Designing a nanobody against a bacterial DUF192 domain

A tryptophan on a beta strand marks this site on a bacterial DUF192 domain-containing protein, with a phenylalanine and several small nonpolar residues nearby. All structures and binding outcomes here are predictions, and nothing has been measured.

Target: MTMRFDAVVSVRFLQSAEGGRRTDIVGQVYACPLFVAGRVFACRVLLQEGRAVLGESYELPVAFLFPEDALAVANVGEGVSLWEGRTIARGRILRVAWRRLQE

Starting nanobody: EVQLVESGGGLVQPGGSLRLSCTTSTSLASFNILGWYRQAPGKQRELVASIMSYGYTFYADSMKGRFTISRDNARNTVFLEMNNLTTEDTAVYYCNAVRIGRSLEETNYWGQGTQVTVSS

Predicted starting complex, target first:
Amino acid sequence: MTMRFDAVVSVRFLQSAEGGRRTDIVGQVYACPLFVAGRVFACRVLLQEGRAVLGESYELPVAFLFPEDALAVANVGEGVSLWEGRTIARGRILRVAWRRLQE
Amino acid sequence: EVQLVESGGGLVQPGGSLRLSCTTSTSLASFNILGWYRQAPGKQRELVASIMSYGYTFYADSMKGRFTISRDNARNTVFLEMNNLTTEDTAVYYCNAVRIGRSLEETNYWGQGTQVTVSS
């Protein structure tokens, strides 16, 4: 069950009243843009519970489509947001993995 | 200063097609999000489609399958292809560009709009 991922983010999904999604996300993997440090990156997040409930917080493993570009700016503590036509979650980079593996 | 100029609007019959263009005064790469919004008389401005700097596209549900957003970075131009138009698509269409700051603050830039009228 080990999944390869580039970072872990701690995010809270916005409620609909806050401008977030209208419904919970259902699925094990959710693909979306991720914003960090004024940049946007394609990513997939792992929903370990098979869903993300609006208003709830999660620690989500993240895999970037282009990890080298994203990891250049995705430092621990940097603010992040997830986007689907609008901001749907906000939080911070919690951990970074694989940063120096490709020598 | 950032300027966005729309073109391609006009009068078209139901079932017809139209291609909108938006030319920016700066490189498209300087924006995180590019998109089209529309506003019909008496209604609020609504998102039609967005395209990210890396090519990801998003469409409002009512536009899926009929509209296509694209970009040409060499010409600093964003396009909206609109097919199978109905009178409900009549609106002013606005080009939008967004820069996201390091603290994730959004700066929005808007064009002046181009009228699309779908009428028999």

Numbering is sequential along each chain. The tryptophan is target W83 and the phenylalanine is F35. Every swap is in the binder, and each variant is built on and compared with the running best.

Predicted affinity for the variant with I33L in CDR1 and I100L, G101D and L104D in CDR3 drops sharply. The complex cannot be modelled reliably. The original isoleucines both touch target F35, and L104 lies against F35, V36 and V80. An aspartate on that nonpolar patch is a plausible culprit, but the swaps cannot be separated.

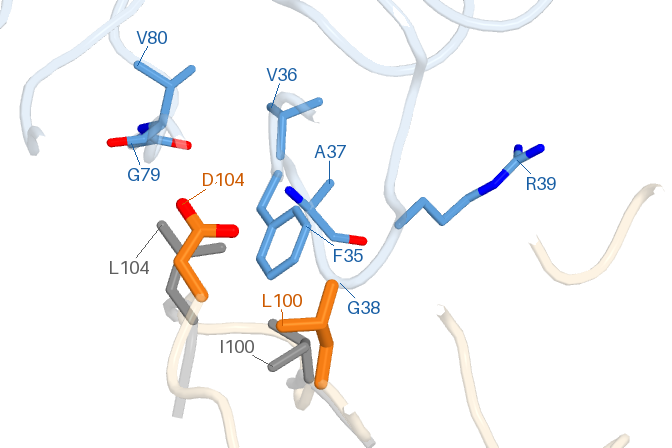
L104D and I100L near target F35, V36 and V80, with old side chains gray, new ones orange and target residues blue. In every panel, a dashed line is a polar contact in that particular model; the discussion ignores those that don't recur across predictions.

Next is F58R in CDR2 with I100Y, and the predicted call is much weaker binding. No dependable binding mode emerges. Binder F58 starts against target E84 and G85, so arginine might seem a match for the glutamate. Any such benefit may be outweighed by losing the ring, or by tyrosine crowding target F35.

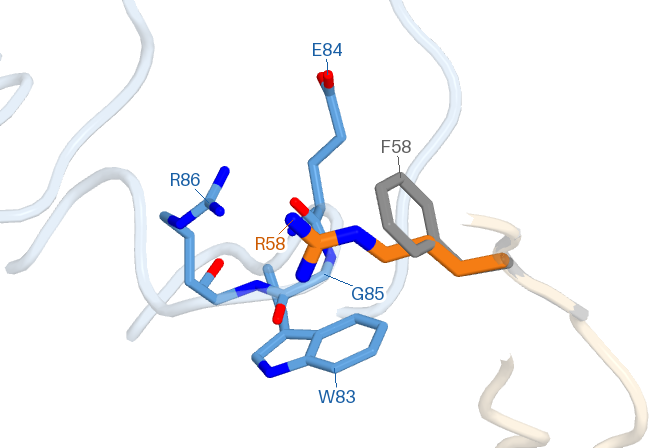
F58R overlaid on the earlier pose, beside target W83, E84, G85 and R86.

The binder bearing F58N and L104E is predicted to engage the target far less tightly than the running best. Its placement is uncertain. Both swaps make a hydrophobic contact residue polar, and glutamate would probably pay to shed its water beside target F35, V36 and V80.

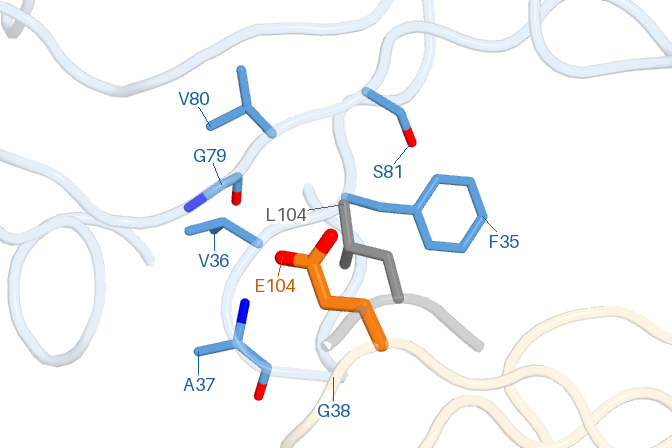
L104E overlaid on the earlier pose, near target F35, V36 and V80.

M52I, in CDR2, is expected to strengthen the complex greatly. Methionine touches target P33, F35 and W83, while isoleucine keeps P33 and W83 and trades F35 for V40. The shorter, branched side chain probably fits this nonpolar surface with less flexibility to lose. This becomes the running best.

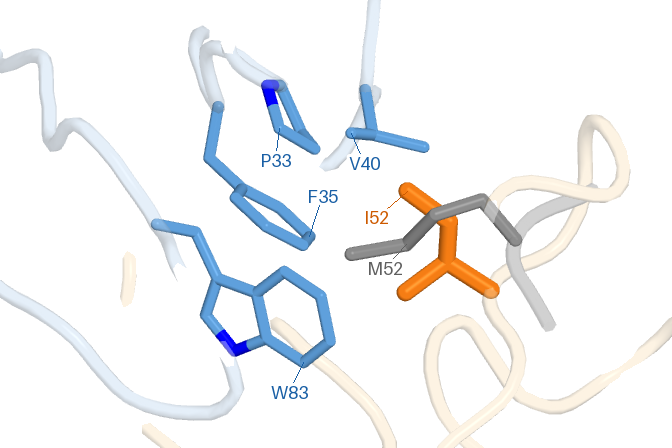
M52I among target P33, F35, V40 and W83.

With I52F, Y54R and Y56E in CDR2, plus I100T, predicted affinity falls steeply. No trustworthy pose is found. In the running best, all three CDR2 residues touch target P33, and Y54 also covers V40, F41 and A42. Added bulk and charge probably disrupt that cluster, while threonine offers target F35 less nonpolar surface.

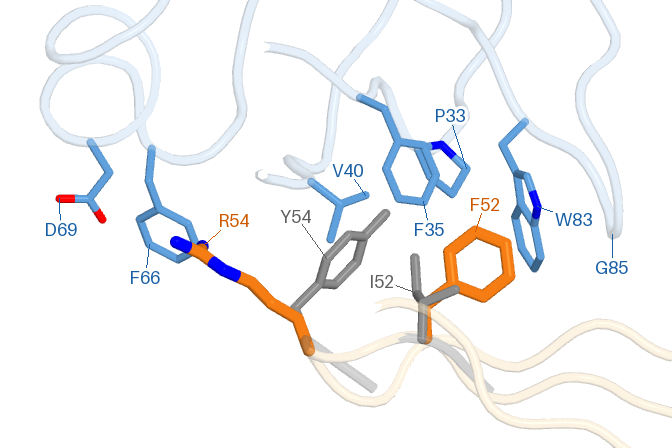
I52F and Y54R overlaid on the earlier pose, around target P33, V40, F66 and W83.

For A29S, Y56I, I100V and G101S, the predicted call is improved binding. The pose shifts. Binder position 56 leaves target P33 and W83 for A42, L65 and F66, a nonpolar patch that suits isoleucine. V100 keeps target F35 and adds G38, although S101 loses the glycine's backbone hydrogen bond to G38. Position 29, in CDR1, makes no lasting contact either way.

Elsewhere, binder N32 and I33 reach target V40, and framework Y37 hydrogen-bonds to the target G85 backbone. Binder I52 lets go of W83, and Y54 leaves P33 and V40. No single swap can take the credit, and all four enter the running best.

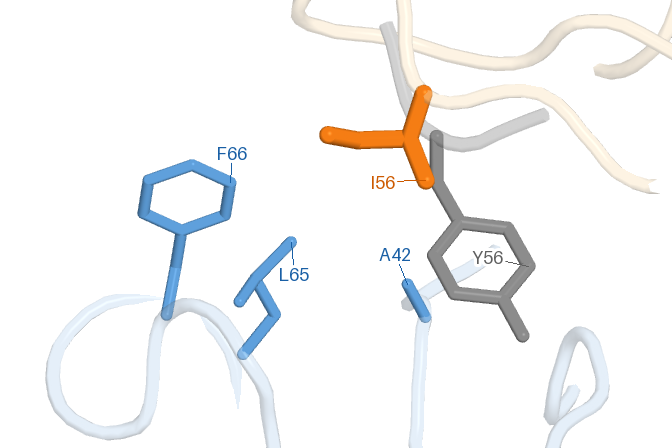
Y56I beside target A42, L65 and F66, with the old binder overlaid on the new pose.

The binder bearing I33K is predicted to hold the target much less tightly. It has no reliable pose. Binder I33 nestles among target F35, V40 and W83, where lysine's charge would likely be buried without a partner.

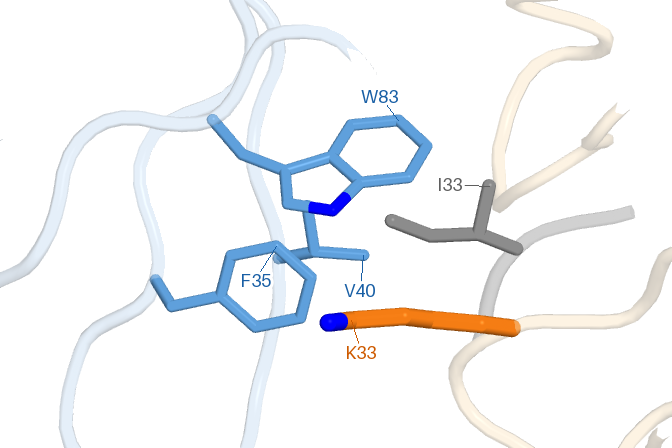
I33K near target F35, V40 and W83.

E106V, in CDR3, is expected to weaken the complex severely. The model no longer places the binder with confidence. The glutamate rests against target F35 and hydrogen-bonds to T87. Valine is shorter and its side chain cannot make that bond, which may explain why extra hydrophobicity does not help.

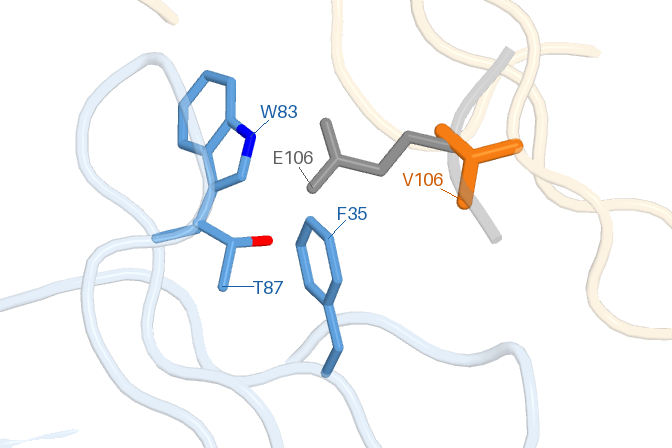
E106V overlaid on the earlier pose, beside target F35, W83 and T87.

Predicted affinity for I33Q goes down a long way. Glutamine still touches target W83 and hydrogen-bonds to it and to the G85 backbone, but loses F35 and V40. The pose shifts, bringing binder I52 and F58 onto W83 and moving S50 from W83 to G85. Binder N32 loses V40, and Y37 loses its bond to G85. The new polar contacts apparently cannot replace isoleucine's nonpolar fit.

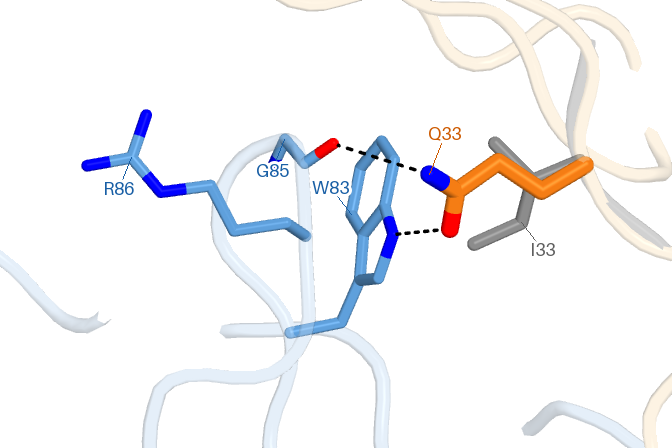
I33Q beside target W83, G85 and R86, with the old binder overlaid on the new pose.

Combining I33D and L104G with the CDR2 swaps S50E and S53D gives a prediction of far poorer binding. No convincing complex forms. Acids replace residues facing target F35, V40 and W83, and glycine removes the leucine covering F35, V36, G79 and V80. Buried charge and lost packing could both contribute.

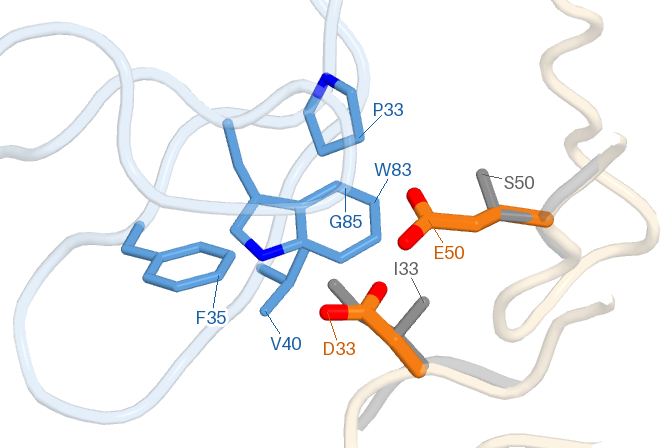
I33D and S50E overlaid on the earlier pose, near target F35, V40 and W83.

The binder bearing I56L and L104I is predicted to engage less tightly than the running best. L56 keeps target L65 but loses A42 and F66, while I104 retains the leucine's partners. Binder F58, which by now reaches target A31, loses that contact, and S101 gains a backbone bond to G38. The contacts point toward position 56, suggesting that shape matters even between isomers, though neither swap is tested alone.

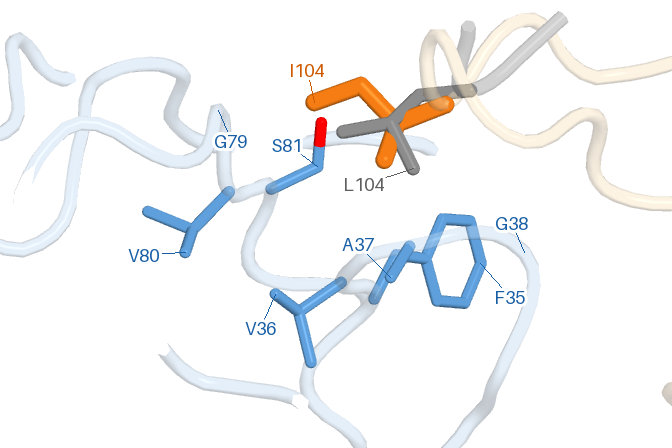
L104I against target F35, V36, G79 and V80.

S53G is expected to weaken the complex substantially. Serine only grazes target V40, and glycine makes no persistent contact. So small a change in contacts does not explain the result, though glycine may make CDR2 too flexible.

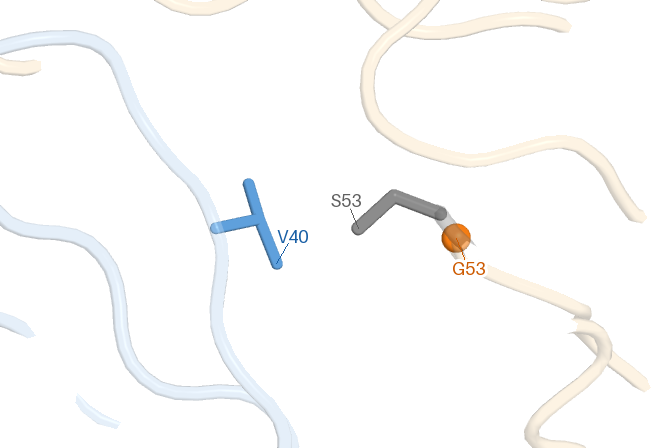
S53G next to target V40.

Predicted affinity with Y54N and the CDR3 swap R102K stays about the same. Binder Y54 lies against target F66 and hydrogen-bonds to D69, whereas asparagine just brushes F66. Lysine keeps arginine's contact with target A37. Binder I33 gains P33, while F58 loses A31 and E106 loses F35. Both swapped positions seem tolerant, unless the effects cancel, and the running best is kept.

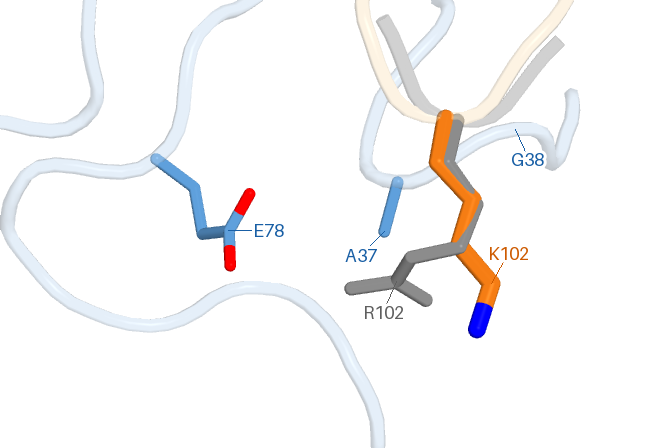
R102K near target A37, G38 and E78.

For V98H, V100P, L104Y and E106Y, all in CDR3, the predicted call is a large loss of binding. Histidine makes fuller contact with target W83, but P100 loses F35. Y104 leaves F35 and V36, lying along G79, V80 and S81, and Y106 keeps F35 without the T87 bond. Binder S103 gains a backbone bond to target G38 as N32 loses its own. Uncovering F35 may be much of the cost.

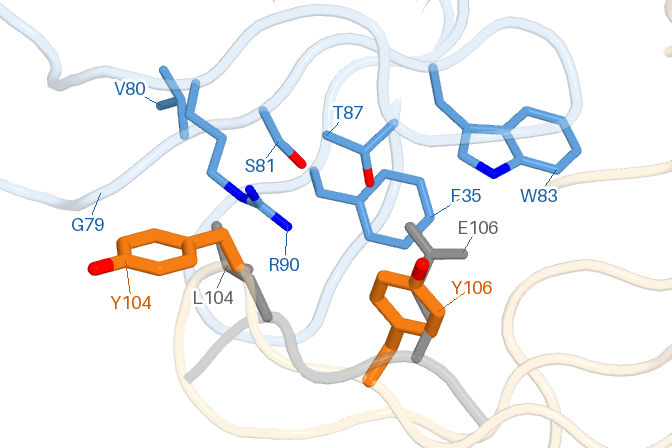
L104Y and E106Y around target F35, G79, V80, S81 and T87.

The binder bearing S53P and V98L is predicted to engage the target more tightly. Proline settles against target V40, which serine only skims, and may stiffen CDR2. Valine scarcely reaches target W83, while the longer leucine meets both W83 and F35. Either swap could drive the gain, and both join the running best.

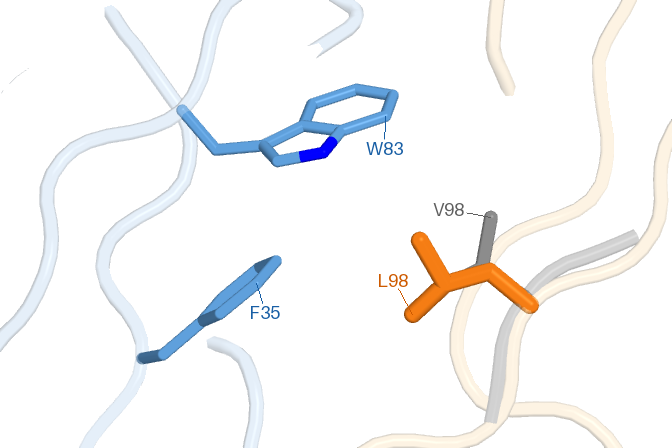
V98L beside target F35 and W83.

I33P, S50N, F58L and L104V together are expected to weaken the complex drastically. The binding mode becomes uncertain. These swaps alter binder I33 and S50 at target W83, remove the F58 ring from A31, C32, P33 and A42, and shorten the side chain over F35 and V36. Staying largely nonpolar is apparently not enough when shapes change.

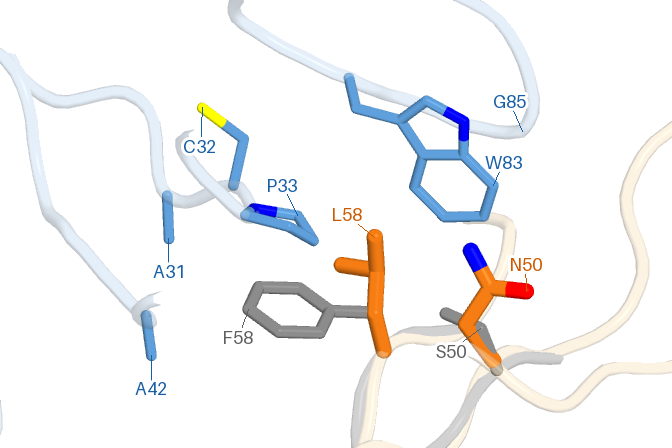
F58L and S50N overlaid on the earlier pose, near target A31, C32, P33, A42 and W83.

Predicted affinity for L104Y alone goes down. Tyrosine keeps target G79 and V80 and hydrogen-bonds to their backbone, but gives up F35 and V36. Binder V100 loses G38 and E106 loses F35, although N32 gains F35 and I33 gains P33. The ring seems to fit this patch less well than leucine does.

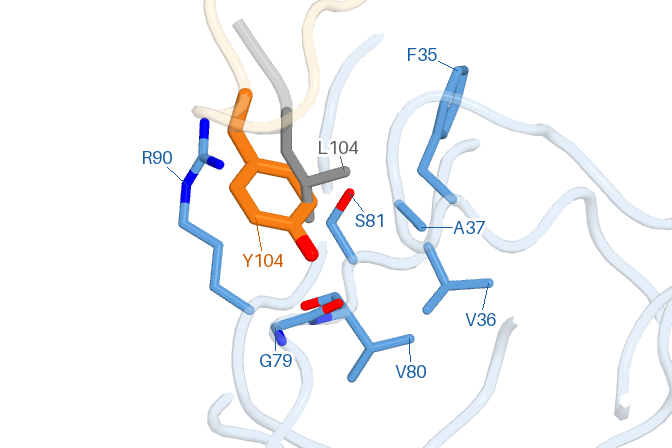
L104Y near target F35, V36, G79 and V80.

The best design overall carries A29S, M52I, S53P, Y56I, V98L, I100V and G101S. Its interface is modelled confidently, and it is predicted to bind far better than the start.

Final nanobody: EVQLVESGGGLVQPGGSLRLSCTTSTSLSSFNILGWYRQAPGKQRELVASIIPYGITFYADSMKGRFTISRDNARNTVFLEMNNLTTEDTAVYYCNALRVSRSLEETNYWGQGTQVTVSS

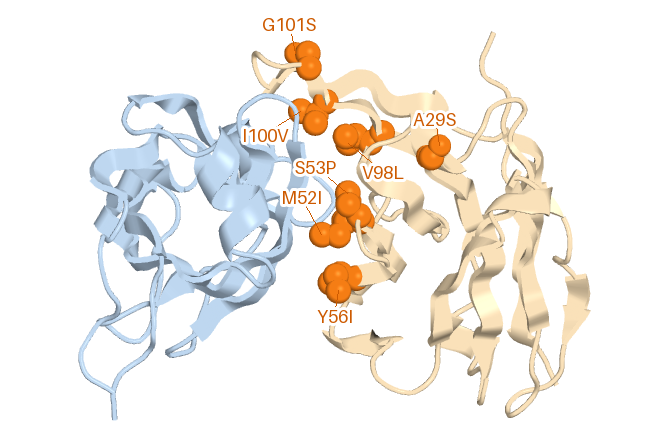
The final complex, with the target pale blue, the binder pale orange and side chains that differ from the start as orange spheres.

The predictions favor close-fitting aliphatic side chains around target F35, V40 and W83. That means isoleucine at binder 33 and 52 and leucine at 104, with L98, V100 and P53 completing the cover. On the neighboring surface, they favor binder I56 against target A42, L65 and F66, and the F58 ring over A31, C32 and P33.

The favored design also keeps a small serine at 50 beside target W83, and hydrogen bonds from binder E106 to target T87, N32 to the G38 backbone and Y37 to the G85 backbone. Binder positions 54 and 102 look more forgiving. The predictions argue against charged or polar residues at 33, acids or tyrosine at 104, glycine at 53 and valine at 106, and against giving up contact with target F35 to gain a hydrogen bond.